# Substitutions in a minibinder against a BON domain-containing protein

The starting design was a helical minibinder of 74 residues, modelled with its second and third helices against a BON domain-containing protein from an Anaerolineae bacterium. All structures and binding outcomes here were computed rather than measured.

Target: METTVKTRPDEDILEDIREFIRGYDPLKRDRGHLQYTSDKGHVVLIGHTRTTKSRRVLVDNVPDIPGVVSVDSAHLYDDESLRFEVGRVLPRGTFVRVNYGTVVITGTLPKGVEEKAVIEAVKAVPGVRADKVVTEFI

Starting design: QELSEDEIYQILQRILDNNPEAADLFIHMFNGFMAQFLEEIEELEDLSEEQIEEEFEDAIESFIYMFIQYELNQ

A model of the two together, with the target as the first chain:
């Protein structure tokens, strides 16, 4: 496929991204948690998918849309990776659920561990919605 | 990606056998992974048992790959 030129209007690029997302059911379910822009074909993808596979499908296919010059996905995250990174910083006895970057931490804090310290460590994980970290310790 | 499923599990087993702290971390994180996976599958409609198994295999492979990468980069 050779194409050439082009300056496609950014609105046409954005509509093709929207149609791609609607055409792949996992991303269609994620769509309310995704934001994307295009400025002269420089696309930025931001937000959260449920799975790493869905994030990679989006990142791998947007560059094939006619008119796309580059794709920046530095602020596109997925809940599977976030659950891993948050779980890695949690004290034993606690657990995490993640839903589009919102984090709920449950379980029992070990002696000597302050709840505030746990919350701050979780908020520091890139992609966690810092105003959406909730604890429900027993 | 290039490693077969059997190779990934062999690497995981070696990490867990050689490092009690890694084994403890794995159990902690695996329990969270399983709890959320089971909740998500209950929310999905119309998946066959074969589709559920495929979703589980994709998810657990991703989890184990991330765990191995974390431990090998320590």
């Amino acid at each position: 496929m050779e194409t050439t030129v082009k300056t496609r209007p950014d609105e046409d690029i954005l509509e093709d991204i929207r149609e791609f997302i609607r055409g792949y059911d996992p991303l269609k379910r994620d769509r309310g948690h995704l934001q994307y822009t295009s400025d002269k074909g420089h696309v930025v993808l931001i937000g959260h998918t449920r799975t790493t596979k869905s994030r990679r499908v989006l990142v791998d296919n947007v560059p094939d849309i006619p008119g796309v010059v580059s794709v920046d996905s530095a602020h596109l995250y997925d809940d599977e990776s976030l659950r891993f990174e948050v779980g890695r910083v949690l004290p034993r006895g606690t657990f995490v659920r993640v839903n589009y970057g919102t984090v709920v931490i449950t379980g029992t804090l070990p002696k000597g561990v302050e709840e505030k310290a746990v919350i701050e460590a979780v908020k520091a994980v890139p992609g966690v919605r810092a105003d959406k970290v909730v604890t429900e310790f027993i | 990606q290039e490693l077969s499923e059997d190779e990934i599990y062999q690497i995981l087993q070696r990490i867990l056998d050689n490092n009690p702290e890694a084994a403890d971390l794995f159990i902690h994180m695996f329990n969270g992974f399983m709890a959320q996976f089971l909740e998500e599958i209950e929310e999905l409609e119309d998946l066959s048992e074969e589709q559920i198994e495929e979703e589980f295999e994709d998810a657990i492979e991703s989890f184990i790959y991330m765990f191995i990468q974390y431990e090998l980069n320590q």

Binder M29, F63, M66, F67 and Y70 gathered around F84 on a target helix. Binder H28 and Q36 hydrogen bonded to the target's backbone, while binder D24, E39 and D58 formed salt bridges with target R92, R97 and K53, respectively.

## M29F, E39L and M66R

Binder M29 lay against target F84, G87 and R88, E39 paired with target R97, and M66 rested on target S81 and F84. The triple variant was predicted to bind less avidly than the starting design.

No reliable pose emerged. Crowding near target F84, a lost salt bridge or a new positive charge could each have contributed.

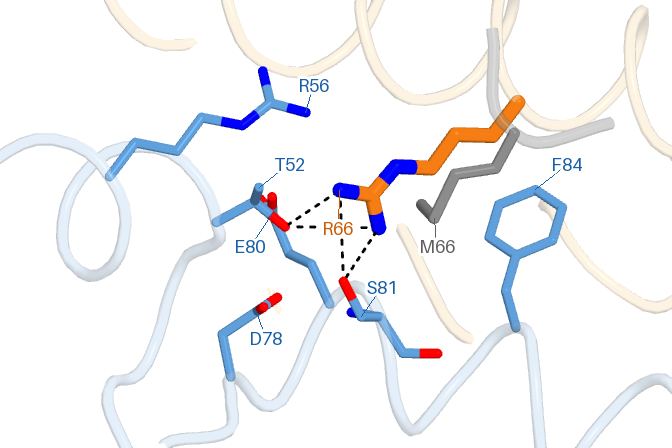
M66R near target E80, S81 and F84, with the old side chain gray, the new one orange and target residues blue. Here and below, any dashes link polar atoms that lie close in one sampled model; the text goes by what most predictions agree on, which may be fewer bonds.

## L25I, E40M and Y70F

Binder L25 grazed target R92, E40 grazed target R50 and R83, and Y70 leaned on target F84 and R88. With these substitutions, the starting design was expected to remain by far the better binder.

The variant could not be placed with confidence. Losing an acid near arginines or the tyrosine hydroxyl may have mattered, but neither was tested alone.

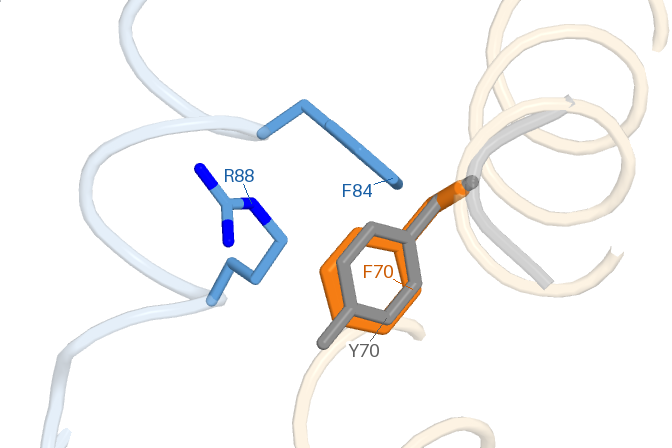
Y70F with target F84 and R88, the variant laid onto the earlier design's pose.

## L44F

Binder L44, in a loop, touched target R29. Predicted affinity was maintained with phenylalanine there.

F44 found no steady partner, while binder S62 and M66 picked up target E80. The loop contact looked dispensable, but the starting design stayed the current lead.

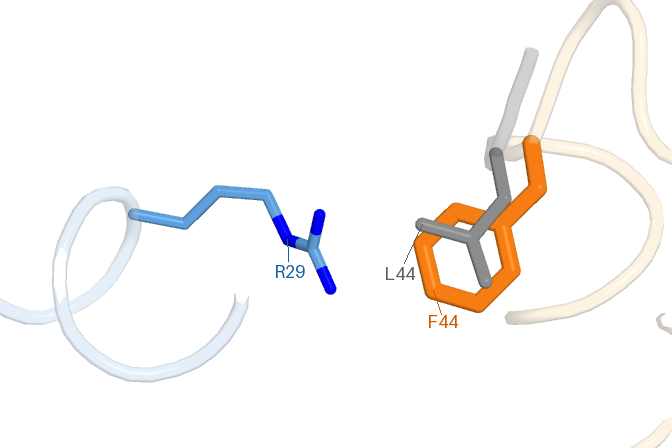
L44F beside target R29.

## L25P, E40D and A59Y

All three old residues made only glancing contact: L25 with target R92, E40 with target R50 and R83, and A59 with target E80. This variant was predicted to bind far less avidly than the current lead.

Its pose was uncertain. Proline can disrupt a helix, aspartate shortens an acid's reach and tyrosine needs room, so there were several suspects.

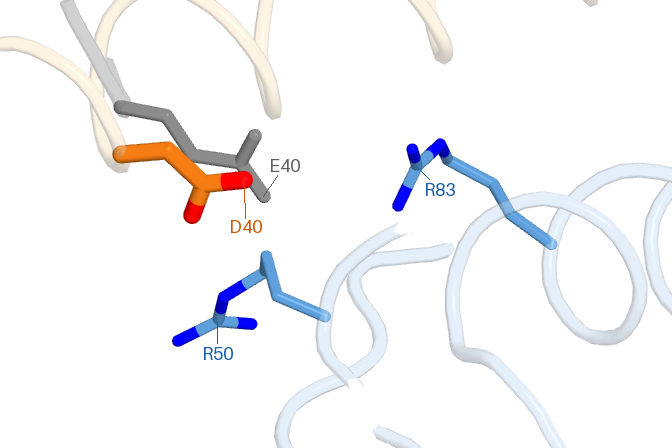
E40D near target R50 and R83.

## L25E, H28W and M66L

Binder L25 brushed target R92. H28 lay against that arginine and hydrogen bonded to the backbone of target G87 and T94, while M66 covered target S81 and F84. Against this combination, the current lead was expected to remain the better binder.

Again there was no dependable pose. Tryptophan may have spoiled the histidine's hydrogen bonds, though its effect could not be separated from the others.

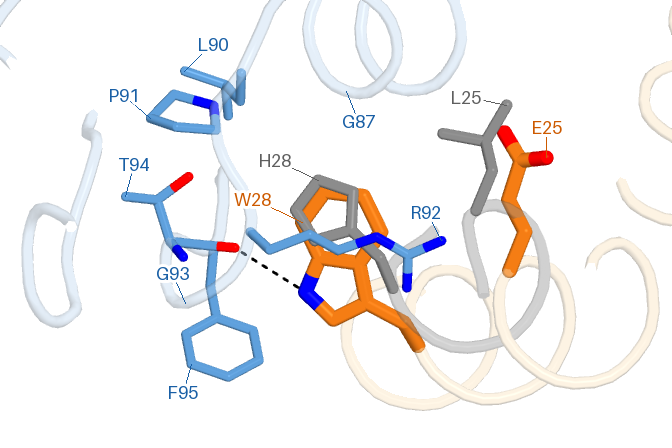
H28W and L25E near target G87, R92 and T94.

## Q36R

Binder Q36 lay against target R83 and R97, hydrogen bonding to R83 and the backbone of target V98. Arginine in its place worsened predicted affinity sharply.

No convincing complex was modelled. A positive charge between two target arginines was probably repelled, and arginine cannot accept hydrogen bonds as glutamine's amide does.

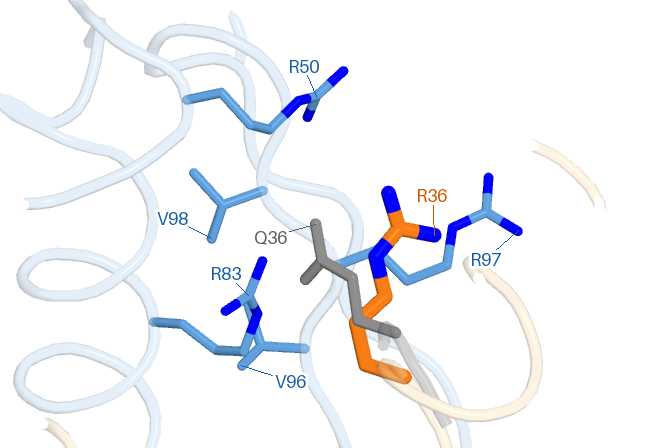
Q36R among target R83, R97 and V98.

## E39Q

Binder E39 formed a salt bridge with target R97. The E39Q variant was predicted to bind about as well as the current lead and was not kept.

Q39 packed against and hydrogen bonded to the same arginine, suggesting that a neutral polar partner sufficed. Binder S62 gained a hydrogen bond to target E80, while Q36 lost its bond to target R83.

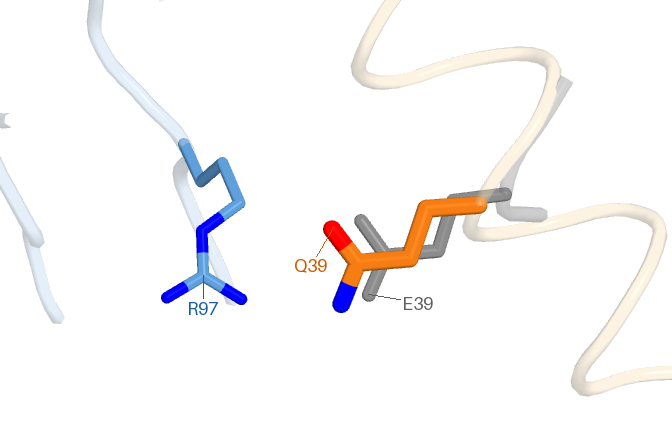
E39Q beside target R97.

## Q1D

The binder's N-terminal Q1 had no steady contact with the target. With aspartate there, the current lead was expected to be matched as a binder.

D1 also stayed clear, presumably too distant for its charge to matter. It was not carried forward.

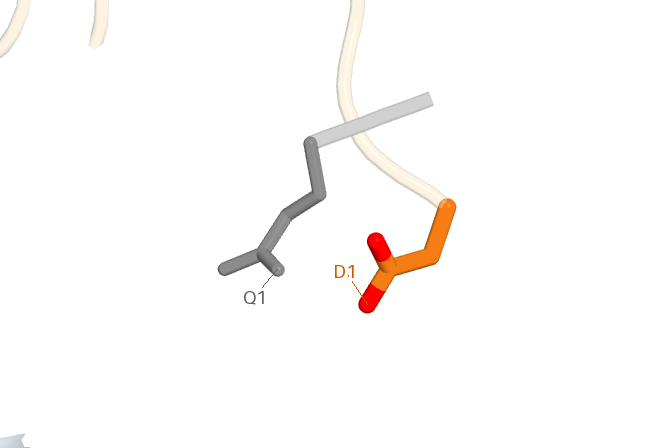
Q1D, with the old binder laid onto the new pose and no target residue close enough to draw.

## A59S

Binder A59, on helix 3, only just reached target E80. Serine improved predicted affinity, and this design became the current lead.

S59 hydrogen bonded to target E80. The hydroxyl likely gave the carboxylate a partner while adding very little bulk.

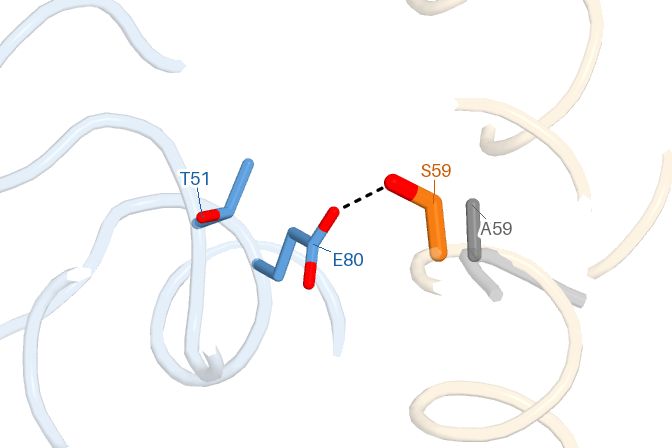
A59S near target T51 and E80.

## F67L

Binder F67 sat against target F84. The F67L variant was predicted to bind far less avidly than the current lead.

It had no trustworthy pose. Leucine is also hydrophobic, so the loss probably reflected the reach and flat face of the missing aromatic ring.

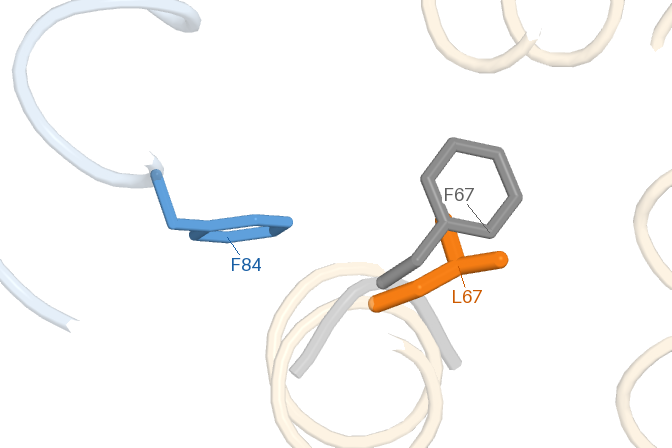
F67L beside target F84.

## M29L

Binder M29 nestled against target F84, G87 and R88. With leucine there, the current lead was expected to be outperformed by a wide margin, and the variant replaced it.

L29 touched the same residues, so the contacts did not explain the gain. Leucine, being less flexible, may have fitted the patch at a lower entropic cost.

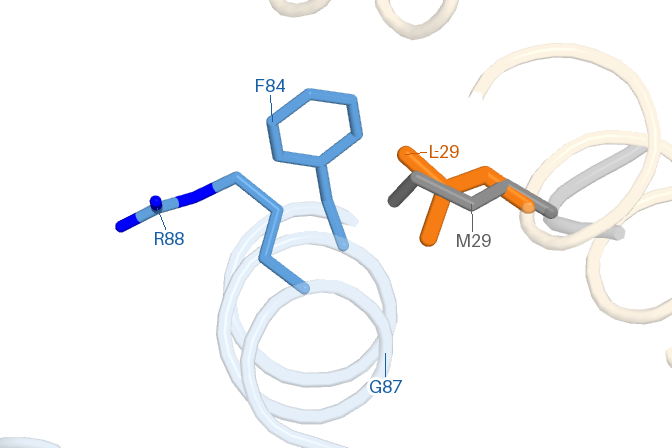
M29L against target F84, G87 and R88.

## G32W

Binder G32, on helix 2, made only faint contact with target R83. Tryptophan worsened predicted affinity greatly.

Yet W32 spread across target G87, L90, T94, F95 and V96 and hydrogen bonded to the T94 backbone. Binder H28 lost its bond to the backbone of target G87, so the large ring may have won its contacts by disturbing the surrounding fit.

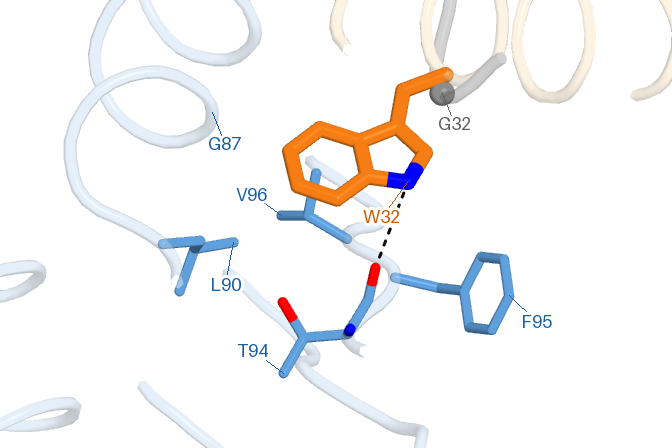
G32W near target G87, L90, T94, F95 and V96.

## F33V

Binder F33 skimmed target R83. The F33V variant was predicted to bind about as well as the current lead, which stayed in place.

V33 likewise skimmed that arginine. Binder H28 gained contact with target L90 and binder N31 with target F95, but Q36 lost its hydrogen bond to target R83 and D58 its salt bridge with target K53. These shifts may have cancelled out.

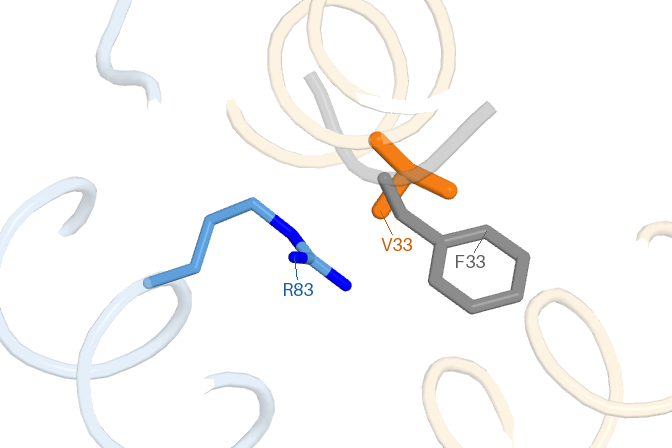
F33V beside target R83.

## Q10E

Binder Q10, on helix 1, had no lasting target contact. The glutamate variant was expected to match the current lead as a binder.

E10 made no steady contact either, which probably explained the indifference. The design was set aside.

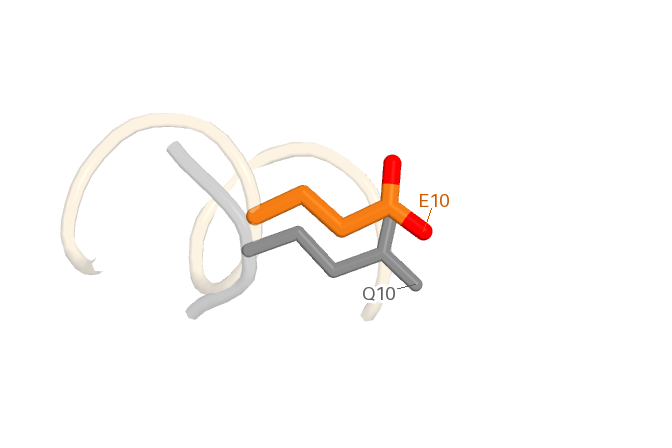
Q10E, with no target residue close enough to draw.

## E39D

In the current lead, binder E39 both rested on target R97 and formed a salt bridge with it. Predicted affinity was maintained with aspartate.

D39 kept the salt bridge without the packing. Together with E39Q, this suggested that several polar partners suited the arginine. E39 was retained.

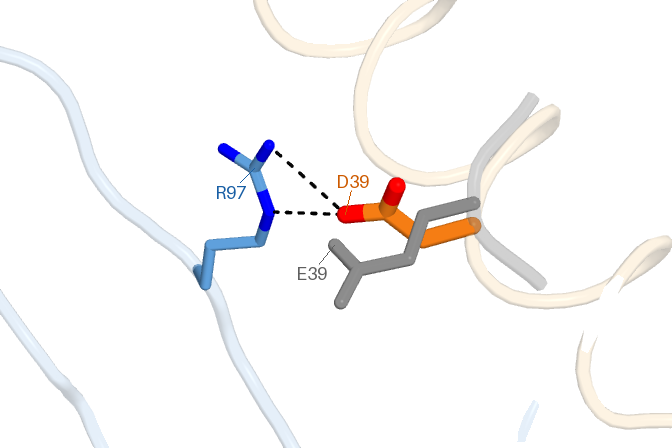
E39D beside target R97.

## F67Y

Binder F67 contacted target F84. The F67Y variant was predicted to bind about as avidly as the current lead and was not adopted.

Y67 preserved that contact. Set beside the leucine result, this pointed to the aromatic ring as the useful feature.

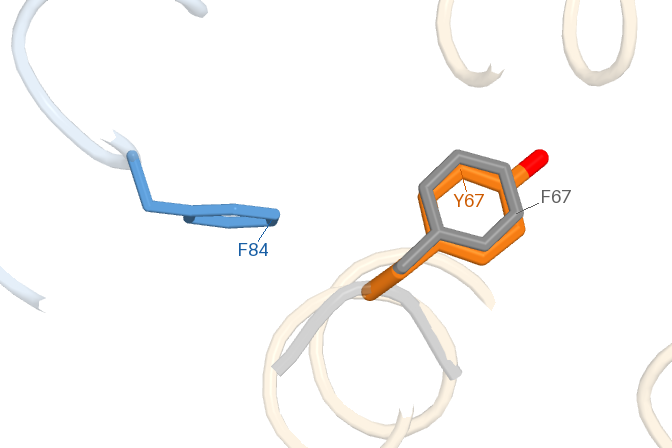
F67Y beside target F84.

## G32Q, F33V and F37T

Binder G32 and F33 lightly touched target R83, and F37 had no steady target contact. With all three replaced, the current lead was expected to be far outperformed, and this design took over.

Q32 lay against target G87 and V96 and hydrogen bonded to the backbone of target T94 and V96. V33 settled onto target E80, R83 and F84, its backbone bonding to R83, and T37 hydrogen bonded to target E80 and R83. Binder Q36 also gained a hydrogen bond to target N99, and S62 reached target T52.

Removing two bulky rings may have let helix 2 sit closer, with a slender amide satisfying the target's strand backbone. F33V alone had been neutral, so the gain apparently needed at least one of its companions.

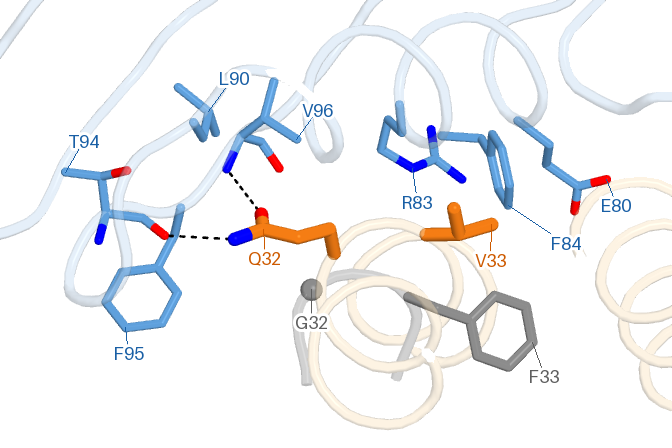
G32Q and F33V near target E80, R83, F84, T94 and V96.

## S59N

Binder S59 hydrogen bonded to target E80. Asparagine worsened predicted affinity considerably, so serine stayed.

N59 hardly reached target E80, and binder V33 lost its packing there and its backbone bond to target R83. Binder Q32 shifted from target G87 toward R83 and F95, while H28 gained a bond to the backbone of target L90. The larger side chain probably unsettled a close fit.

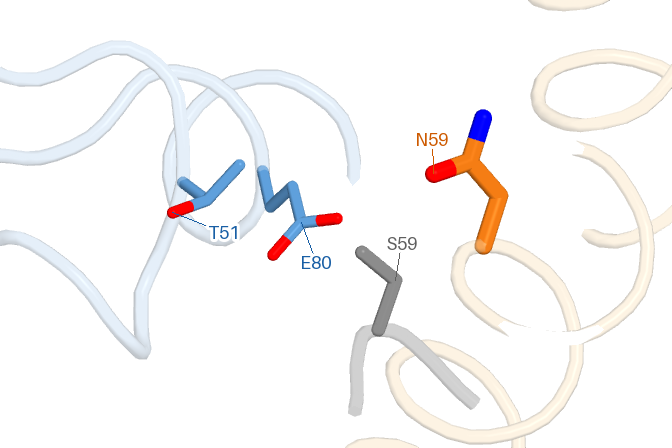
S59N near target T51 and E80.

## What the predictions favor against this target

The best design carried M29L, G32Q, F33V, F37T and A59S. It had a confidently modelled interface and was predicted to bind far better than the start.

Final design: QELSEDEIYQILQRILDNNPEAADLFIHLFNQVMAQTLEEIEELEDLSEEQIEEEFEDSIESFIYMFIQYELNQ

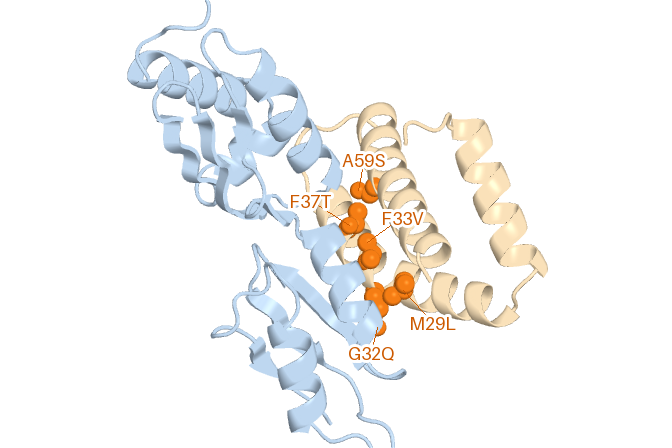
The final complex, with the target pale blue, the binder pale orange and side chains that differ from the start as orange spheres.

Around target F84, the predictions favored leucine at binder position 29 and an aromatic ring at 67, alongside F63, M66 and Y70. Near target E80 and R83, they favored serine at 59 and, as a set, V33 and T37 with Q32 reaching the neighboring strand.

Binder H28, Q32 and Q36 supplied hydrogen bonds to the target's backbone. Binder D24, E39, E40 and D58 paired with target R92, R97, R50 and K53, although position 39 also accepted glutamine or aspartate. Positions 1, 10 and 44 tolerated the substitutions tried.

The predictions argued against arginine at binder position 36, tryptophan at 32, asparagine at 59 and leucine at 67. Overall, they favored a snug hydrophobic cluster around target F84, bordered by well-placed hydrogen bonds and by acidic or neutral polar partners for the target's basic residues.